The site on this T9SS type A sorting domain-containing protein, from a Gemmatimonadota bacterium, posed a problem of mixed chemistry. Its strands placed valine, leucine and tyrosine beside charged side chains, while an adjacent loop presented two consecutive leucines. A binder had to cover nonpolar surface while leaving polar groups access to partners or water.

Target sequence: MFDLLDTEAEETEETEEAVVTAVETFDQASVPQAFSLAQNAPNPFNSNTVIRFALPQPSQVELTIYNLLGQPVAVLAQGPSAAGTFSVRWDGRDQTGRAVTSGVYLYQLRAVEYTEVRKLLLLR

Starting binder sequence: DDEEERAKLEELQKKYTEAIEEMSDEKLARFFKEMQRRIRKEPGELSKIEIYEKLLEIIEEIR

Computed backbone of the complex, before any changes:
């Protein structure tokens, strides 16, 4: 029991059926309840930023950076993913490794039916 | 001449960037979908000035 949950529970023969306790309701706390895409942090950024997103269920995902003309700059995550909360870094470079210019960019998460887009600001 | 064209492009880029920065998340999502639909179909046929002019038109239509 646990540092994740401190609820006392009955334990039998090394198996806790009722509430294991302090194990906490971590099965609910560790799995997101809804899809989400967070604002990147730091924003603005000059070298690296982190984009966080949540999946309440296994999903086919795509997280892509676009310039303001709608052209893809970099694909930061793509493919099947488990449920959970994820952090992905972007270093301000395109898929060929070249630094992109300062300015506003867009990032979009597509996951199953969920789609969300947000702005970020790169200042070098 | 070239200096006038560069100034016009800069003005359009500034207008467009400011419009994007002011958008709510909800409007941004609608705009981005429409932009991808319209611009992706003709990406190589337009000058940068024409592209920005079309993007500003889309913004006005979305309201």
């Amino acid at each position: 029991m646990f540092d994740l949950l401190d609820t006392e529970a009955e334990e039998t023969e090394e198996t806790e059926e009722a509430v294991v306790t302090a194990v906490e309701t971590f099965d609910q706390a560790s799995v997101p309840q809804a899809f989400s895409l967070a604002q990147n942090a730091p924003n603005p950024f000059n070298s690296n930023t982190v984009i966080r997103f949540a999946l309440p269920q296994p999903s086919q995902v795509e997280l892509t950076i676009y310039n303001l003309l709608g052209q893809p700059v970099a694909v930061l995550a793509q493919g099947p993913s488990a449920a959970g909360t994820f952090s992905v870094r972007w270093d301000g470079r395109d898929q060929t490794g070249r630094a992109v210019t300062s300015g506003v960019y867009l990032y979009q998460l597509r996951a199953v039916e969920y789609t969300e887009v947000r702005k970020l600001l790169l200042l070098r | 001449d070239d200096e006038e064209e560069r100034a016009k492009l800069e003005e359009l880029q500034k207008k467009y960037t400011e419009a994007i920065e002011e958008m709510s998340d909800e409007k941004l999502a609608r705009f981005f979908k429409e932009m991808q639909r319209r611009i992706r179909k003709e990406p190589g046929e337009l000058s940068k000035i024409e592209i920005y002019e079309k993007l500003l038109e889309i913004i006005e239509e979305i309201r």

The helical minibinder had 63 residues, so every residue numbered higher belongs to the target. Its first helix reached L68, V104 and K119, its second crossed the strands to the L69/G70 loop, and its third met L69. Each trial altered the best design so far, called the incumbent. All structures were predicted, and the binding outcomes were computed from them rather than measured.

## Trial 1: L28A

L28A shortened a helix 2 leucine that lay against target L106, V117, R118 and K119. The modelled interaction became weaker, and the change was dropped. Alanine reached only K119, and although binder A29 moved against V117, that apparently did not make up for the lost nonpolar coverage.

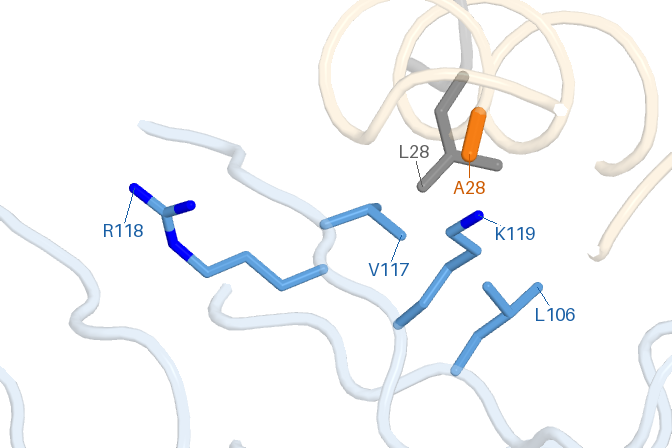
L28A beside target L106, V117, R118 and K119, with the old side chain gray, the new one orange and target residues blue. Throughout, dashed lines are the polar contacts of just the one model drawn; a bond that most other predictions lack is treated as absent in the text.

## Trial 2: Y52E

In helix 3, Y52E replaced a tyrosine resting on target L69. The result was a much weaker modelled interaction. Glutamate still touched L69, now joined by binder I51 and L55, but a carboxylate was probably a poor substitute for an aromatic ring beside leucine.

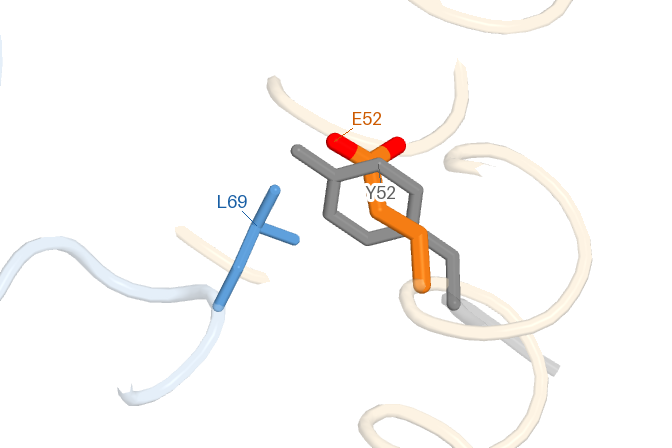
Y52E beside target L69.

## Trial 3: Y16P/L28V

Y16P/L28V altered the strand-facing leucine and a helix 1 tyrosine that both contacted target L68 and hydrogen-bonded to its backbone. The modelled interaction weakened sharply. P16 made no lasting contact, and V28 reached only K119. Proline removed the tyrosine's hydrogen bond and may have disturbed the helix, although this trial could not separate the two changes.

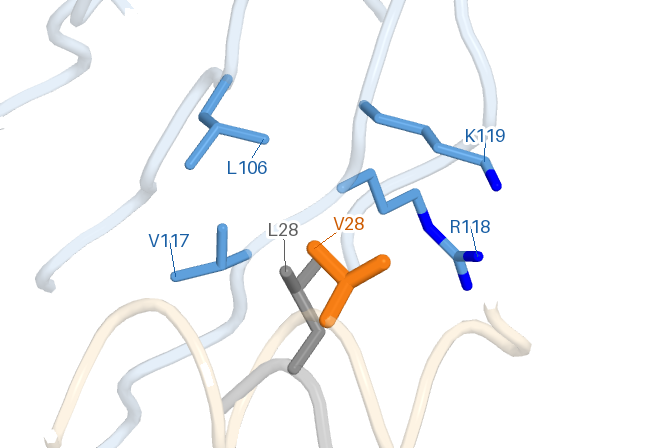
L28V with target L106, V117, R118 and K119.

## Trial 4: A29T

A29T enlarged a helix 2 alanine that only grazed target V117. The modelled interaction grew stronger, and this design became the incumbent. Threonine lay against target T115 and hydrogen-bonded to the V117 backbone, while binder F32 gained contact with G70 and K33 with T115. A small hydroxyl-bearing side chain probably suited this spot because it could both fill space and pair with the strand's backbone.

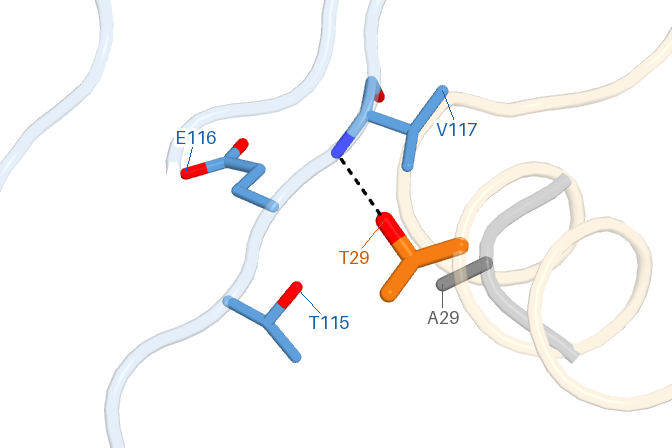
A29T beside target T115, E116 and V117.

## Trial 5: L28Y/L55V

L28Y/L55V changed the leucine covering target L106 and V117 to K119, along with a helix 3 leucine that brushed L68 and L69. The modelled interaction was far weaker. No reliable binding arrangement emerged, so new contacts could not be assigned. Crowding by tyrosine was plausible, but L55V may also have contributed.

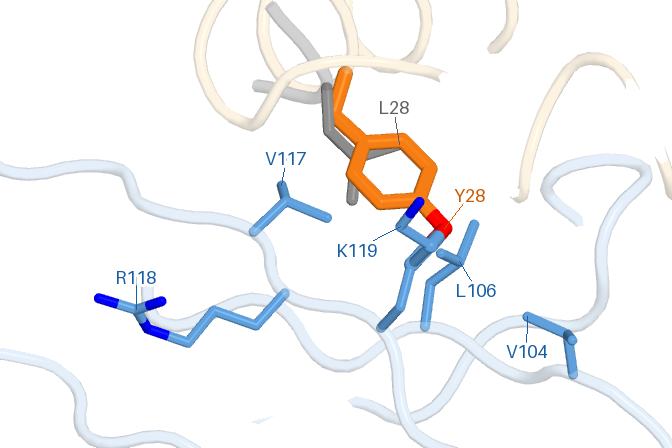
L28Y with target V104, L106, V117, R118 and K119.

## Trial 6: L28F

L28F put phenylalanine in place of the same strand-facing leucine. This greatly weakened the modelled interaction. The ring reached the same target residues, but binder T29 lost its hydrogen bond to V117 and F32 lost contact with G70. The bulkier side chain probably kept helix 2 from settling against the target.

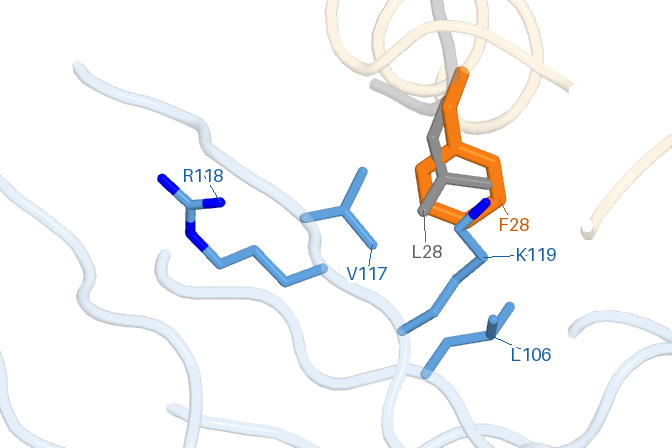
L28F beside target L106, V117, R118 and K119.

## Trial 7: Q36N/Y52Q

Q36N/Y52Q shortened a helix 2 glutamine that skimmed target Y66, Q108 and R110, and replaced the tyrosine on L69. A much weaker modelled interaction followed. N36 remained peripheral, Q52 had no persistent contact, and binder F32 lost G70. Together with Y52E, this suggested that L69 favored a ring over a polar side chain, though Q36N could have shared responsibility.

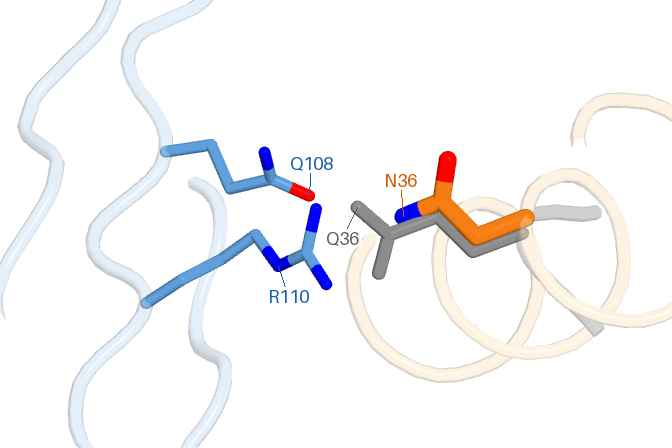
Q36N near target Q108 and R110, with the old binder superimposed on the new pose.

## Trial 8: Y16K

Y16K exchanged the tyrosine that engaged target L68 and its backbone for lysine. The modelled interaction became far weaker, and the binder could not be placed with confidence. A flexible, charged chain presumably could not reproduce tyrosine's combination of a flat nonpolar face and a well-positioned hydroxyl.

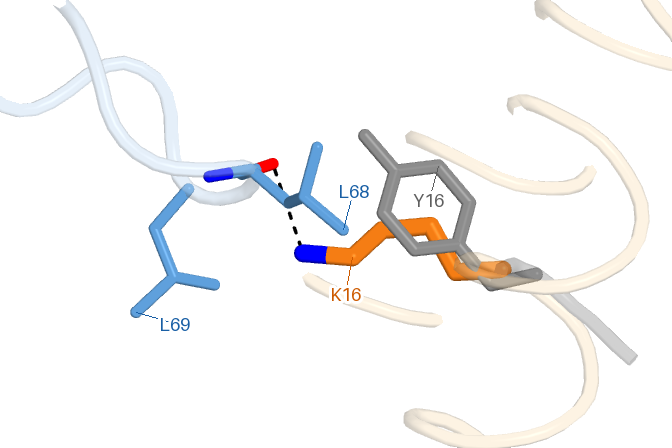
Y16K with target L68 and L69.

## Trial 9: I20W/M23V

I20W/M23V changed a helix 1 residue and a loop residue that both formed backbone hydrogen bonds to target K119, against which I20 also rested. The pair weakened the modelled interaction. W20 met L68 and L106 instead, and V23 kept its bond. Binder E21 lost its V104 contact and K119 bond, and D25 its salt bridge to R118. Disruption around K119 seemed to outweigh new contacts with the target loop, though neither change was tested alone.

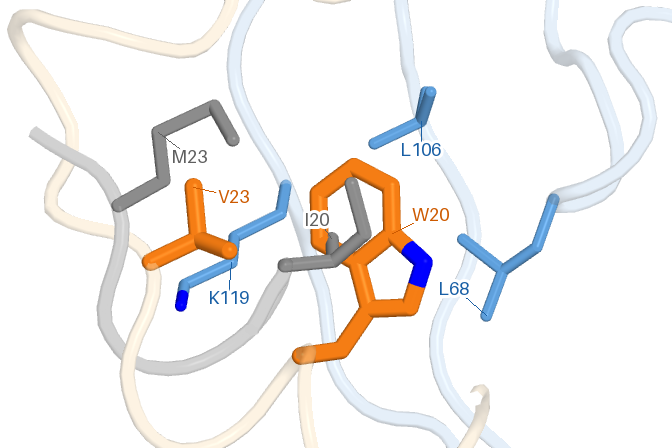
I20W/M23V with target L68, L106 and K119.

## Trial 10: E21M/Q36M

E21M/Q36M replaced a helix 1 glutamate, which touched target V104 and bonded through its backbone to K119, and the glutamine near Y66, Q108 and R110. The modelled interaction strengthened, and both changes joined A29T in the incumbent. M21 kept the glutamate's contacts, while M36 took over from binder F32 against G70. Methionine may have suited nonpolar V104 better, improved the fit at the loop, or both.

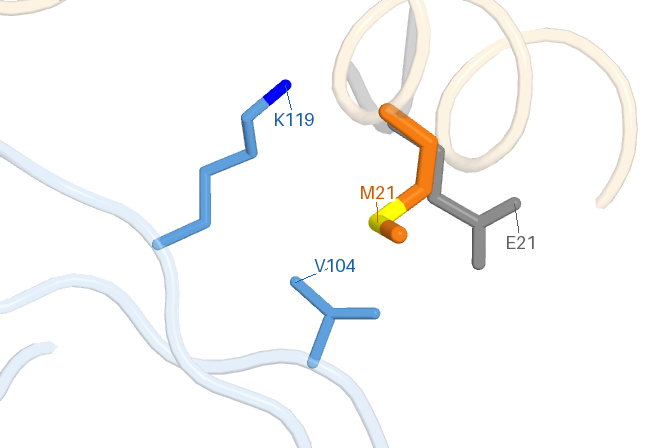
E21M beside target V104 and K119.

## Trial 11: M23L/L28V

M23L/L28V altered the loop methionine bonded to target K119 and the leucine spanning L106 and V117 to K119. The modelled interaction was essentially unchanged, so the incumbent stayed. L23 preserved the backbone bond, which needs no particular side chain. V28 lost L106, but new contacts from binder I20 to K119 and T29 to V117 may have compensated.

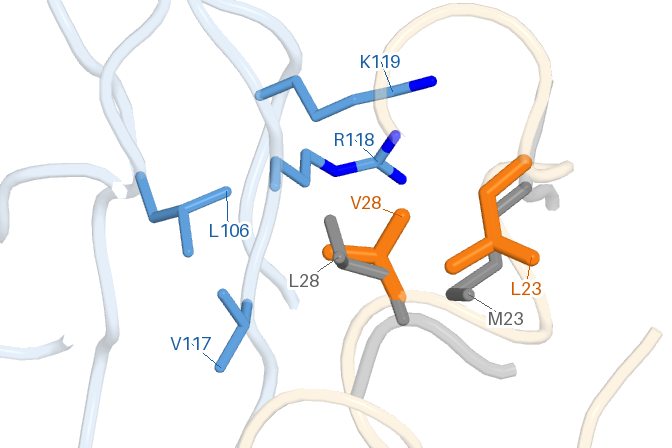
M23L/L28V with target L106, V117, R118 and K119.

## Trial 12: L28V

L28V alone trimmed the leucine lying across the strands. The modelled interaction held level, and leucine was retained. Valine kept target V117 and K119, and binder I20 again met K119. A medium-sized aliphatic residue thus appeared sufficient. This also pointed to Y16P as the main liability in trial 3, although that binder differed elsewhere.

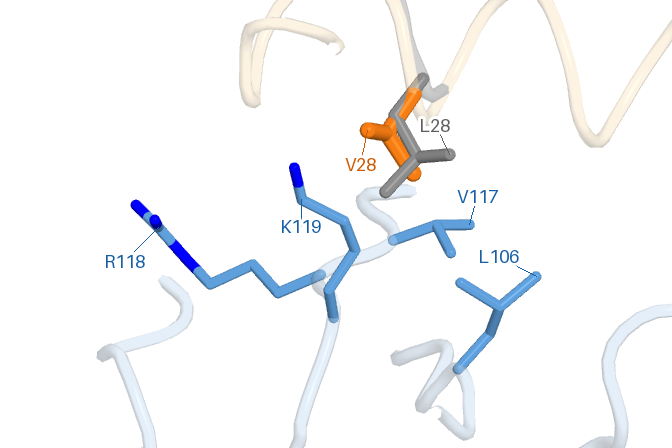
L28V beside target L106, V117, R118 and K119.

## Trial 13: F32Q

F32Q removed a helix 2 ring seated among target Y66, L106, Q108 and V117. The modelled interaction came out weaker. Glutamine retained only V117, although binder M36 now reached Y66. A narrow, polar amide probably covered this largely nonpolar patch less well.

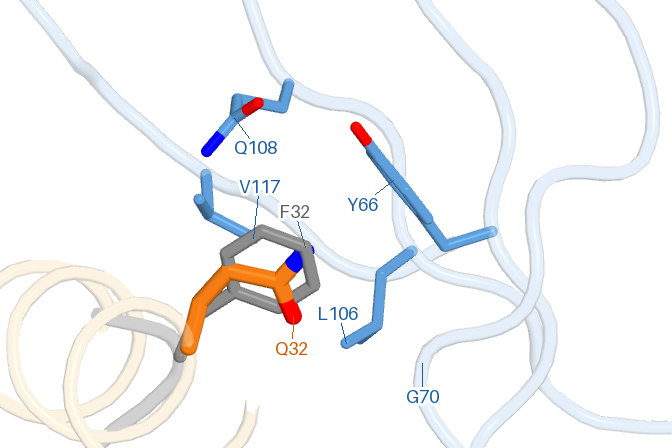
F32Q with target Y66, G70, L106, Q108 and V117.

## Trial 14: K33E

K33E reversed the charge of a helix 2 lysine that had no stable target contact in the incumbent. It made little difference to the modelled interaction and was not kept. Glutamate merely grazed target T115, suggesting that charge mattered little at this edge.

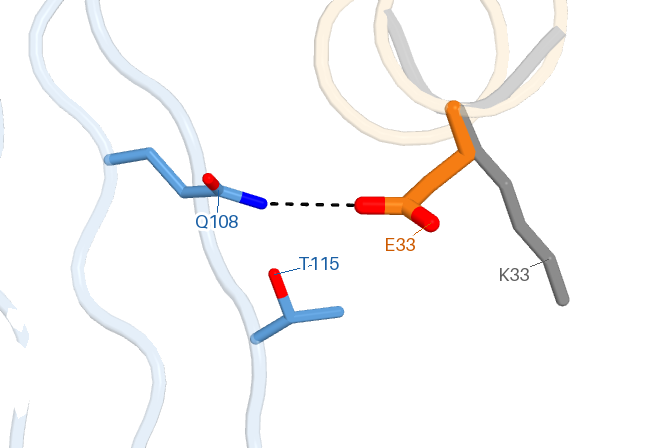
K33E near target Q108 and T115.

## Trial 15: D25N

D25N neutralized a helix 2 aspartate that lay against target R118 and formed a salt bridge with it. The modelled interaction stayed about the same, leaving the incumbent in place. Asparagine still touched R118, and binder I20 gained contact with K119. The salt bridge apparently added little, as is common when water competes for surface charges.

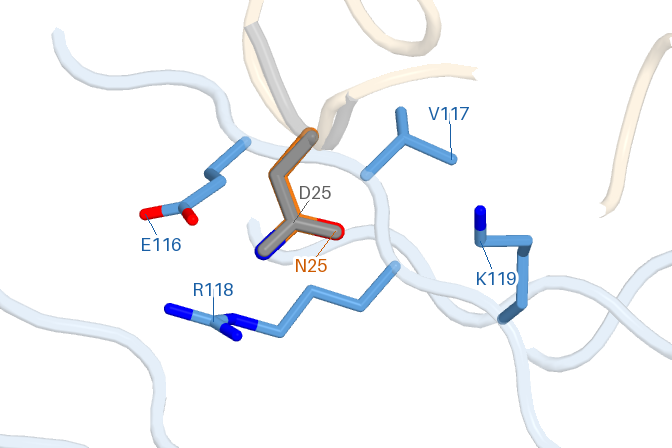
D25N with target E116, V117, R118 and K119.

## Trial 16: F32H/R40V

F32H/R40V changed the phenylalanine on target Y66, L106, Q108 and V117, and a helix 2 arginine with no consistent partner. The modelled interaction was neither clearly stronger nor weaker, and the pair was set aside. H32 kept Y66 and V117, while V40 reached G70. Histidine's ring may have preserved enough coverage, or valine may have offset a loss.

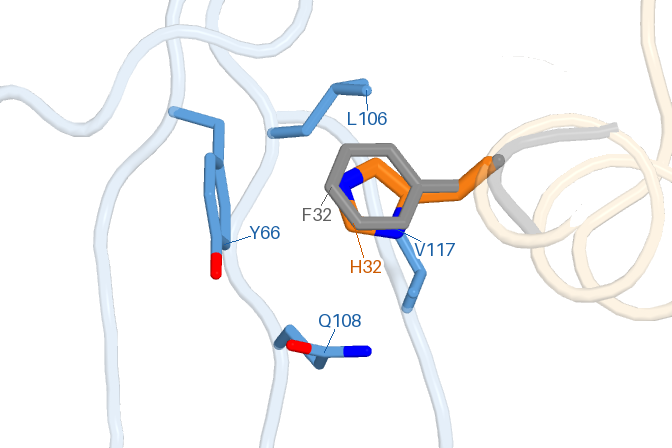
F32H with target Y66, L106, Q108 and V117, the old binder superimposed on the new pose.

## Trial 17: K41P/P43M

K41P/P43M changed two residues late in helix 2, neither in sustained contact with the target. The modelled interaction became stronger, and both were carried forward. M43 lay against target L69, and binder R40 now contacted G70 and Q71, while P41 stayed out of the interface. Methionine plausibly added nonpolar coverage, and moving the proline may have reshaped the helix end, but their contributions were not separated.

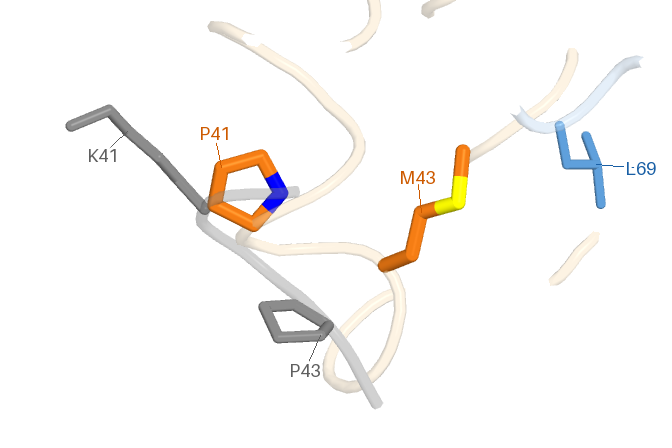
K41P/P43M near target L69.

## Trial 18: D25N/E45G

D25N/E45G replaced the aspartate paired with target R118 and a helix 2 glutamate lacking any regular target contact. No appreciable shift in the modelled interaction resulted, and neither change was adopted. N25 touched R118 without a salt bridge, and G45 found no partner, suggesting that both charges were dispensable.

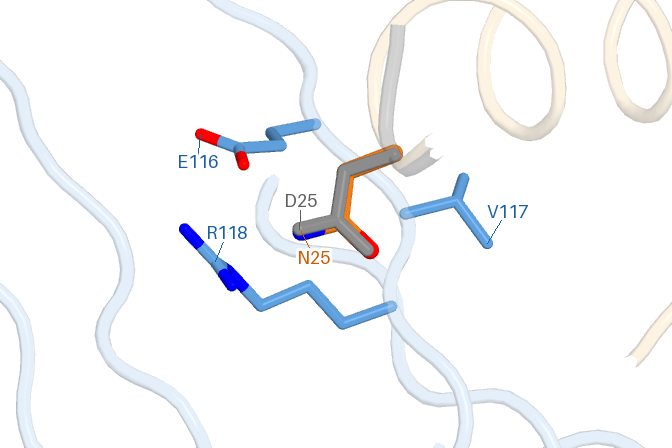
D25N beside target E116, V117 and R118.

## Trial 19: L28V/R40V

L28V/R40V shortened the strand-facing leucine and the arginine that now touched target G70 and Q71 and hydrogen-bonded to the G70 backbone. The modelled interaction remained comparable, and the incumbent stood. V28 kept V117 and K119, and V40 kept only its contact with G70. Added contacts from binder I20 to K119 and T29 to V117 may have balanced the losses.

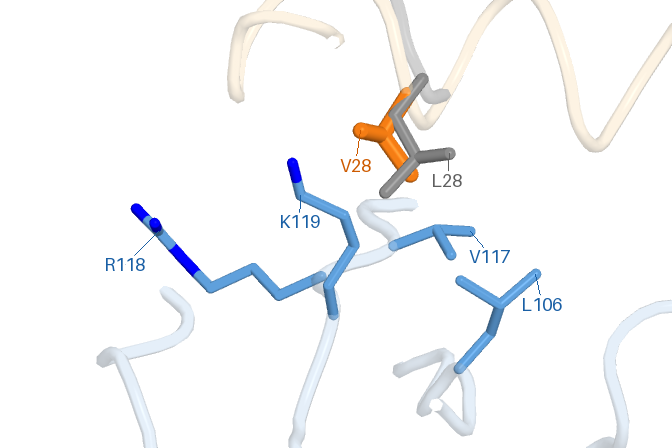
L28V with target L106, V117, R118 and K119.

## The final design and the target's preferences

The best design carried E21M/A29T/Q36M/K41P/P43M. Its modelled interaction was far stronger than that of the starting binder, and its interface was predicted with confidence.

Final binder sequence: DDEEERAKLEELQKKYTEAIMEMSDEKLTRFFKEMMRRIRPEMGELSKIEIYEKLLEIIEEIR

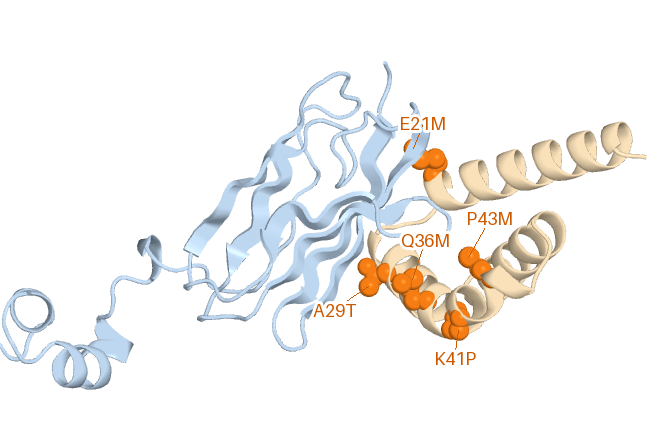
The final complex, with the target pale blue, the binder pale orange and side chains that differ from the start as orange spheres.

At the target loop, the predictions favored aromatic and nonpolar coverage: Y16 against L68 and its backbone, and Y52 against L69. Methionines at 36 and 43 extended that coverage beside binder M35, and M21 met V104, although each of the three arrived in a paired change.

On the strands, the predictions favored leucine or valine at binder position 28, threonine at 29 to bond with the V117 backbone, and a ring at 32, with phenylalanine best supported. The binder backbone at 20, 21 and 23 held target K119. Charges at 25, 33, 40 and 45 appeared optional.

The changes to avoid, on these predictions, were alanine or an aromatic residue at 28, glutamine at 32, and charged replacements for Y16 or Y52. Proline at 16, tryptophan at 20 and glutamine at 52 also looked unfavorable, though each was seen only alongside another change.